# A minibinder for ribosomal protein uS10

A phenylalanine stands out on a helix of small ribosomal subunit protein uS10, the target here. Its aromatic ring lies among lysines and glutamate, close to a cysteine and a valine, with strands and loops completing the site. The binder is a helical miniprotein of 75 residues. All structures and binding effects described here come from computation, not measurement.

Target sequence: MSGYKDTGKPAPEAQTIHRIRITLTSRNVKSLEKVCFDLVKGAKEKSLKVKGPVRMPTKTLRITTRKTPCGEVRIHKRVIDLHSPSEVVKDITSVSLEPGVEAEVTVADS

Starting binder: NVYAAIARIRRRVERADEPARELARPGLERIAYIEKLLEEEEDEEEREFLEEIARGNIESIEEELEEYRRRLRRQ

This is the structural model for those sequences.
Amino acid sequence: MSGYKDTGKPAPEAQTIHRIRITLTSRNVKSLEKVCFDLVKGAKEKSLKVKGPVRMPTKTLRITTRKTPCGEVRIHKRVIDLHSPSEVVKDITSVSLEPGVEAEVTVADS
Amino acid sequence: NVYAAIARIRRRVERADEPARELARPGLERIAYIEKLLEEEEDEEEREFLEEIARGNIESIEEELEEYRRRLRRQ
């Protein structure tokens, strides 16, 4: 039964489930929220568990620490934890990112 | 509480001009989707995660509405 899923695709989803942390950062909170939502939606559509020790800083750590001449620099950060095969996460992140949003994917094997 | 904040932002958008409602529509649709997920999710950690996503979307809408009002006021 389960072995049947391994035939058709070169990267079967039967691979090891990893704990994957996606850290999103952006200066544009609107783009950040859209990307974050798209990732969560994609994960839920693939029946991935979007849980774990997620601390979502709604206003990331440092906003305008120093008022450079007339710019206020606000860096917004969101952290999402997933339990999924790495291939699935790569697919989700490949189509969800927008210019101006940086994503760092970290794999924690424990 | 996140549900009270959702209700509040919905009412504010409904009372706004049509251009403002258009600006807020994507965020409200995302919030509605998250609300549905919250009603089905029993895991406290996943619920807390979803609430943070909703809160972030509320903040995004508030910023858009504030910027929109700022533009009108400059006229």

The starting binder has no reliably predicted position on the target. Each round mutates the parent sequence, meaning the best design so far, and is compared with it.

## Round 1: Tyr33 to Glu, Phe49 to Val

With Tyr33 to Glu and Phe49 to Val, the binder is predicted to grip the target more tightly. A defined complex now emerges. Glu33, in the binder's second helix, lies against target Phe37 and forms a salt bridge with target Lys41. Val49, in the third helix, nestles against target Val40, Val50, Lys51 and Gly52.

An acid complements the lysine, and a compact hydrophobic group may fit the strand surface better than a ring, though the effects cannot be separated. Both mutations enter the parent sequence.

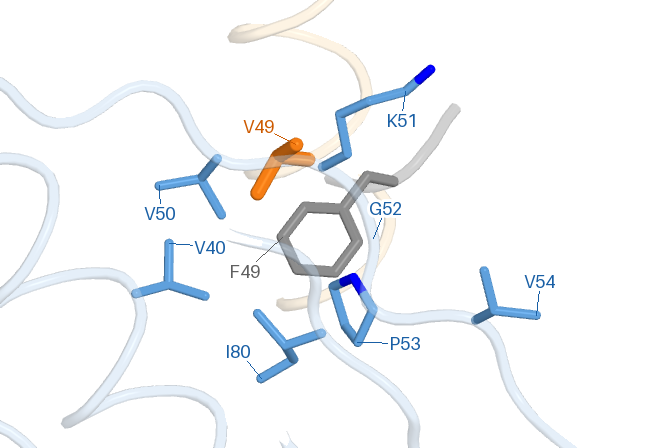
Binder Phe49 to Val near target Val40 and Val50 through Val54, with the old side chain gray, the new one orange and target residues blue. Dashes in these pictures mark polar contacts in a single prediction; the text follows the consensus of the predictions, so the two can differ.

## Round 2: Arg30 to Ser, Glu33 to Lys, Ile34 to Leu, Leu50 to Ile

Arg30 to Ser, Glu33 to Lys, Ile34 to Leu and Leu50 to Ile give a far looser predicted binder, with no dependable placement. In the parent, binder Arg30, Glu33 and Ile34 surround target Phe37, Arg30 also reaches target Lys34, and binder Leu50 touches target Lys44. Serine probably covers less of the ring, while lysine brings a positive charge toward target Lys41. The set is dropped.

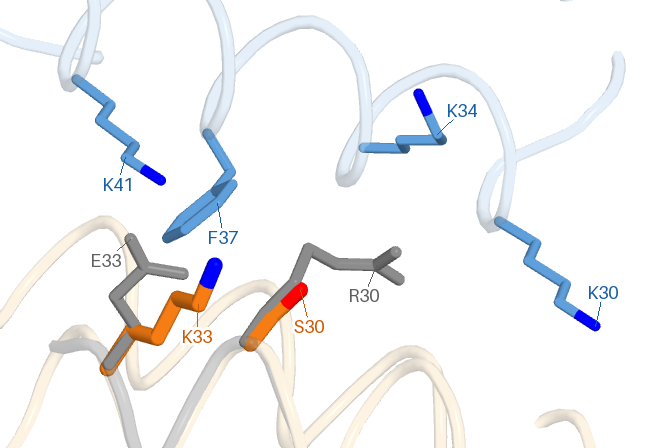
Binder Arg30 to Ser and Glu33 to Lys, overlaid on the parent's pose beside target Lys30, Lys34, Phe37 and Lys41.

## Round 3: Arg30 to Trp, Glu41 to Asp, Val49 to Trp, Glu59 to Ala

Carrying Arg30 to Trp, Glu41 to Asp, Val49 to Trp and Glu59 to Ala, the modelled complex appears much less stable and loses its defined arrangement. The parent pairs binder loop residue Glu41 with target Lys44, and binder Glu59 with target Arg55. Shortening one acid and removing the other could weaken those pairings, and tryptophans may crowd target Phe37 and Val40. The parent stands.

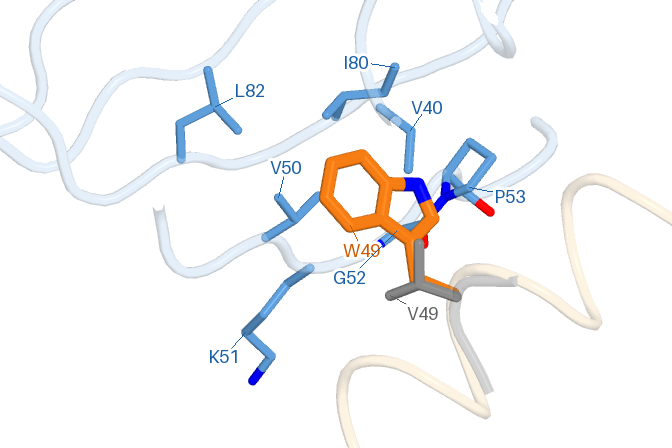
Binder Val49 to Trp, superimposed on the parent's pose near target Val40, Val50 through Pro53, Ile80 and Leu82.

## Round 4: Glu45 to Asn, Glu64 to Leu

For Glu45 to Asn with Glu64 to Leu, predicted affinity declines sharply, leaving the binder's position uncertain. Both sit in the binder's third helix, where Glu45 has no lasting target contact and Glu64 rests against target Lys30. Removing acids may weaken attraction to this basic surface, but the contacts hardly explain so large a loss. Neither mutation is kept.

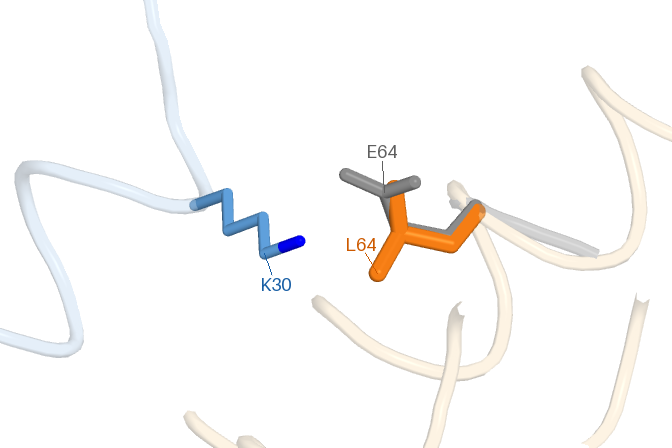
Binder Glu64 to Leu, placed on the parent's pose beside target Lys30.

## Round 5: Asn57 to Gln

Asn57 to Gln raises the binder's predicted affinity. In the third helix, asparagine only grazes target Glu33, whereas glutamine hydrogen bonds to that residue's backbone. The extra methylene apparently brings the amide within reach.

Elsewhere, binder Glu59 gains a salt bridge with target Arg78, although it also approaches the like charge of target Glu33. Binder Leu50 loses contact with target Lys44. Gln57 is carried forward.

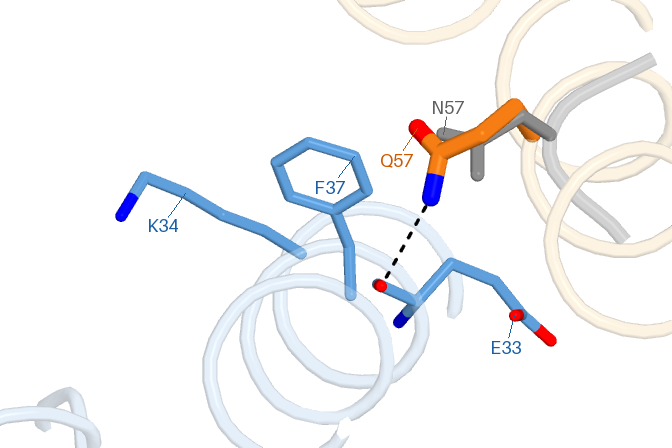
Binder Asn57 to Gln beside target Glu33, Lys34 and Phe37.

## Round 6: Glu33 to Gln, Glu41 to Asp, Glu52 to Asp, Gly56 to Asn

The form with Glu33 to Gln, Glu41 to Asp, Glu52 to Asp and Gly56 to Asn has a far weaker predicted grip and no trustworthy pose. Glutamine cannot preserve the salt bridge to target Lys41. In the parent's third helix, Glu52 contacts target Pro53 and pairs with target Arg55, which a shorter acid may struggle to reach. Binder Gly56 skims target Glu33 and Arg55, so asparagine could crowd them. All are discarded.

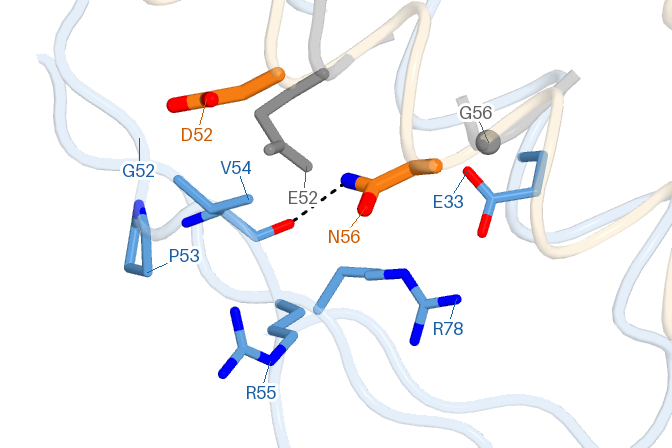
Binder Gly56 to Asn and Glu52 to Asp near target Glu33, Gly52 through Arg55, and Arg78.

## Round 7: Gln57 to Glu, Glu64 to Asp

Gln57 to Glu and Glu64 to Asp yield a much looser binder in the prediction, without a settled position. Unlike glutamine, charged glutamate cannot donate a side-chain hydrogen bond to the backbone of target Glu33, and it may repel that residue. Binder Glu64 now has a salt bridge with target Lys30 in the parent, which aspartate might be too short to keep. The parent is unchanged.

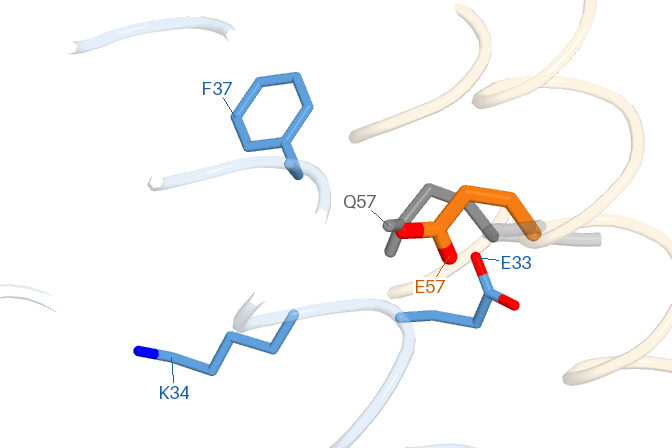
Binder Gln57 to Glu near target Glu33, Lys34 and Phe37.

## Round 8: Gly27 to Ser, Glu46 to Gln, Arg55 to Tyr, Ser60 to Ala

With Gly27 to Ser, Glu46 to Gln, Arg55 to Tyr and Ser60 to Ala, the computed complex appears more stable. Binder Glu46 only brushes target Lys44, but Gln46 hydrogen bonds to the backbone of target Val50. Binder Ser60 touches target Glu33, while Ala60 also meets target Val29 and Lys30. A backbone hydrogen bond appears between binder Leu23 and target Lys30.

Binder position 55 gives up a backbone hydrogen bond to target Arg55 for a glancing contact, and position 27 has no steady contact in either form. The new amide and the small, helix-favoring alanine are plausible contributors, but neither is tested alone. The whole set joins the parent sequence.

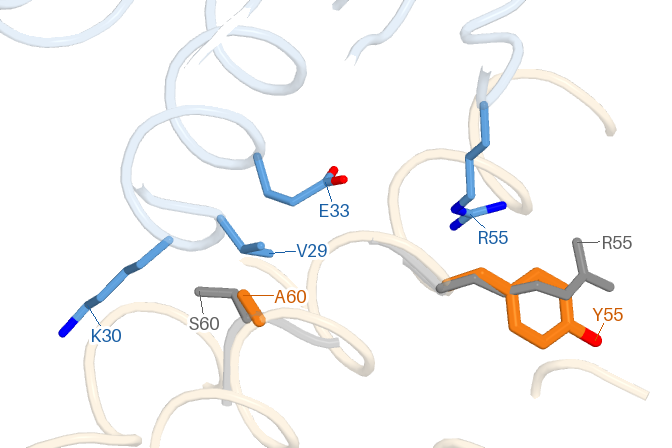
Binder Ser60 to Ala and Arg55 to Tyr with target Val29, Lys30, Glu33 and Arg55.

## Round 9: Gly56 to Met

Gly56 to Met brings a steep decline in predicted affinity. Where glycine scarcely meets the target, methionine presses against target Glu33, Cys36, Pro53 and Arg78. Binder Ser27 and Gln57 gain hydrogen bonds to target Glu33 and binder Arg30 gains a salt bridge to it, while binder Ala60 loses target Lys30.

More contact does not guarantee a better design. The side chain may disturb the close seating of the helix, which would also fit the asparagine variant in round 6. Gly56 stays.

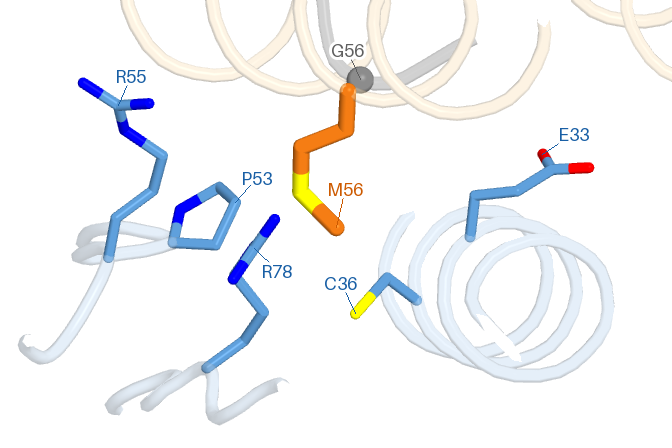
Binder Gly56 to Met among target Glu33, Cys36, Pro53, Arg55 and Arg78.

## Round 10: Ala16 to Met

Ala16 to Met leaves predicted affinity about unchanged. Neither side chain at this binder loop position holds a target contact. The backbone hydrogen bond from binder Leu23 to target Lys30 disappears, suggesting that it matters little. The mutation is not adopted here.

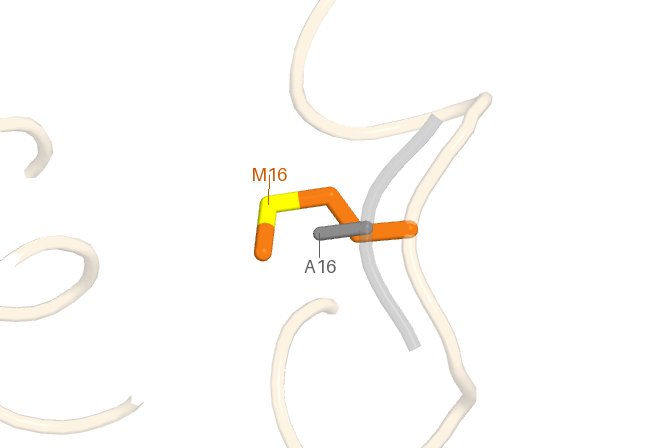
Binder Ala16 to Met, with no target residue near enough to show.

## Round 11: Ile34 to Leu, Glu41 to Phe, Gly56 to Arg, Glu59 to Tyr

The binder bearing Ile34 to Leu, Glu41 to Phe, Gly56 to Arg and Glu59 to Tyr is expected to grip far less tightly, and cannot be placed reliably. The aromatic residues remove the acids that pair with target Lys44, Arg55 and Arg78. Arginine at binder position 56 adds bulk and positive charge near those target arginines, and leucine reshapes the contact with target Phe37. Any of these could contribute, and none is kept.

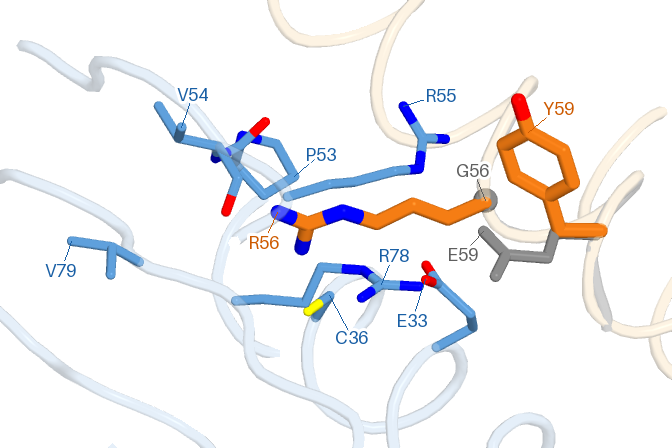
Binder Gly56 to Arg and Glu59 to Tyr, overlaid on the parent's pose near target Glu33, Cys36, Pro53, Arg55 and Arg78.

## Round 12: Ile34 to Thr, Glu41 to Gln, Glu45 to Gln, Ala60 to Arg

Ile34 to Thr, Glu41 to Gln, Glu45 to Gln and Ala60 to Arg produce a far looser predicted binder with no clear docking position. Threonine offers target Phe37 less hydrophobic surface, and binder Gln41 lacks the charge to pair with target Lys44. Arginine probably fits poorly where binder Ala60 tucks against target Val29, Lys30 and Glu33. Binder Glu45 has no steady contact to lose. The parent is retained.

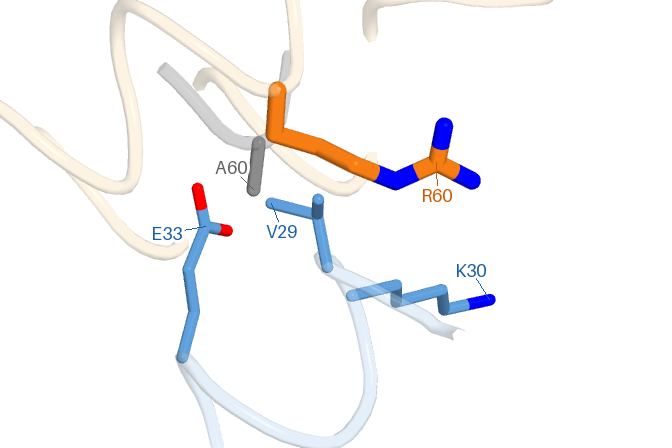
Binder Ala60 to Arg beside target Val29, Lys30 and Glu33.

## Round 13: Leu23 to Ile, Arg30 to Tyr, Glu45 to Arg, Glu63 to Arg

Carrying Leu23 to Ile, Arg30 to Tyr, Glu45 to Arg and Glu63 to Arg, the predicted complex appears far less stable and becomes ill defined. In the parent, binder Leu23 bonds to target Lys30 through a backbone group, Arg30 lies along target Lys34 and Phe37, and Glu63 touches target Val29. Tyrosine may not reproduce arginine's flexible fit, and the charge reversals likely suit this basic site poorly. The set is dropped.

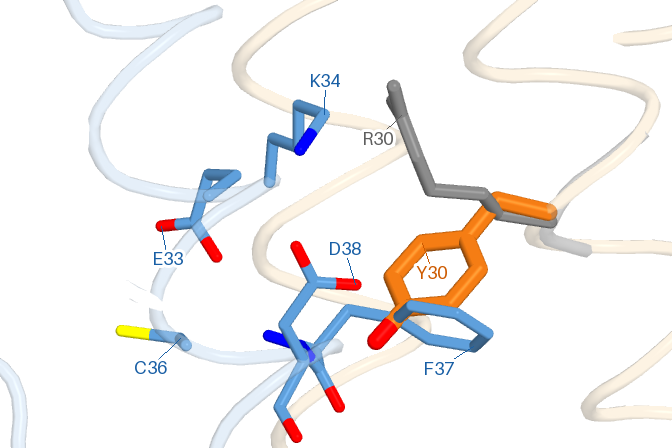
Binder Arg30 to Tyr, superimposed on the parent's pose near target Glu33, Lys34, Cys36, Phe37 and Asp38.

## Round 14: Glu41 to Asn, Glu52 to Asp, Tyr55 to Glu, Gln57 to His

Predicted affinity falls heavily with Glu41 to Asn, Glu52 to Asp, Tyr55 to Glu and Gln57 to His, and no convincing pose remains. Asparagine forfeits the salt bridge to target Lys44. Aspartate may fall short of target Arg55, and histidine may miss the backbone of target Glu33. Binder Tyr55 has only a marginal contact with target Arg55 to give up. None carries forward.

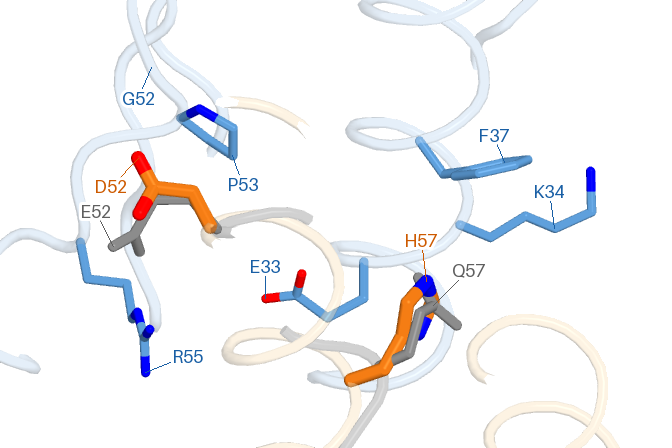
Binder Gln57 to His and Glu52 to Asp with target Glu33, Lys34, Phe37, Gly52, Pro53 and Arg55.

## Round 15: Glu33 to Lys, Glu41 to Asp

Together, Glu33 to Lys and Glu41 to Asp lower predicted affinity. Binder Lys33 still lies against target Phe37, but faces target Lys41 with a like charge instead of a salt bridge. Binder Asp41 no longer holds target Lys44, suggesting that length matters as well as charge. The pose survives, so the larger losses in rounds 2, 3 and 6 may involve the other mutations or the earlier parents. Both glutamates stay.

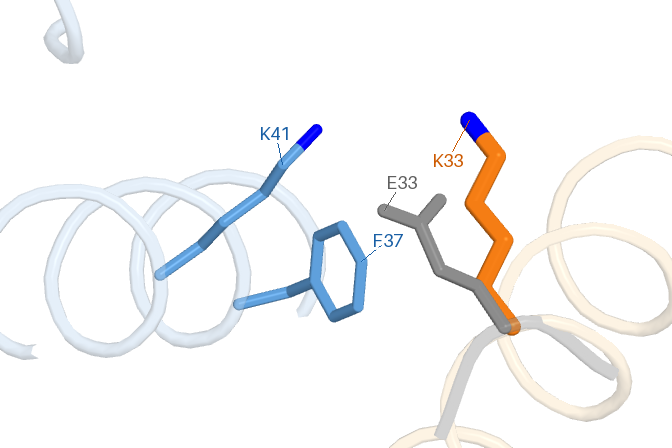
Binder Glu33 to Lys beside target Phe37 and Lys41.

## Round 16: Ala16 to Met, Glu48 to Arg, Ile53 to Leu, Arg74 to His

The form with Ala16 to Met, Glu48 to Arg, Ile53 to Leu and Arg74 to His is predicted to grip more tightly. Only binder position 53 steadily touches the target, with both isoleucine and leucine meeting target Cys36, Phe37, Val40 and Pro53. Leucine may fit this hydrophobic patch better or favor the helix, but the unchanged contacts do not explain the gain. All four mutations are kept.

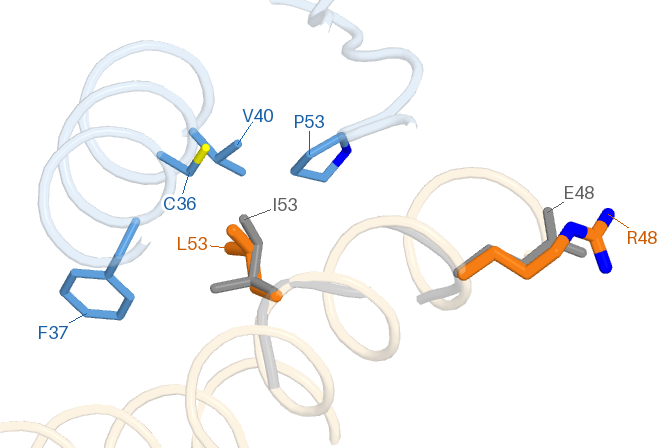
Binder Ile53 to Leu and Glu48 to Arg, shown with target Cys36, Phe37, Val40 and Pro53.

## The resulting design

The round 16 design is the best overall, with a confidently modelled interface and far better predicted binding than the start.

Final binder: NVYAAIARIRRRVERMDEPARELARPSLERIAEIEKLLEEEEDEEQRRVLEELAYGQIEAIEEELEEYRRRLRHQ

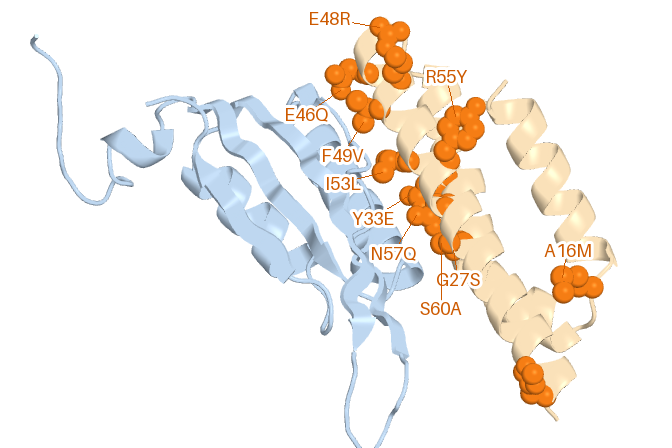
The final complex, with the target pale blue, the binder pale orange and side chains that differ from the start as orange spheres.

## What the target wants

The predictions favor a hydrophobic center around target Phe37 and Val40. Binder Leu53 and the compact Val49 fill it, while Arg30, Glu33 and Ile34 flank the ring. Around it, they favor acids facing the target's basic residues: binder Glu33 for Lys41, Glu41 for Lys44, Asp43 for Lys49, Glu52 for Arg55, and Glu59 for Arg55 and Arg78.

Glutamines at binder positions 57 and 46 suit the backbone of target Glu33 and Val50, respectively. Small residues are favored where the third helix runs close to the target, with glycine at 56 and alanine at 60.

The predictions disfavor bulk at those close positions, and shortening, neutralizing or reversing the glutamates that form salt bridges. Among the mutations at the interface, only Asn57 to Gln and Gly56 to Met are tested alone, so the remaining preferences are inferred from contacts and combined changes.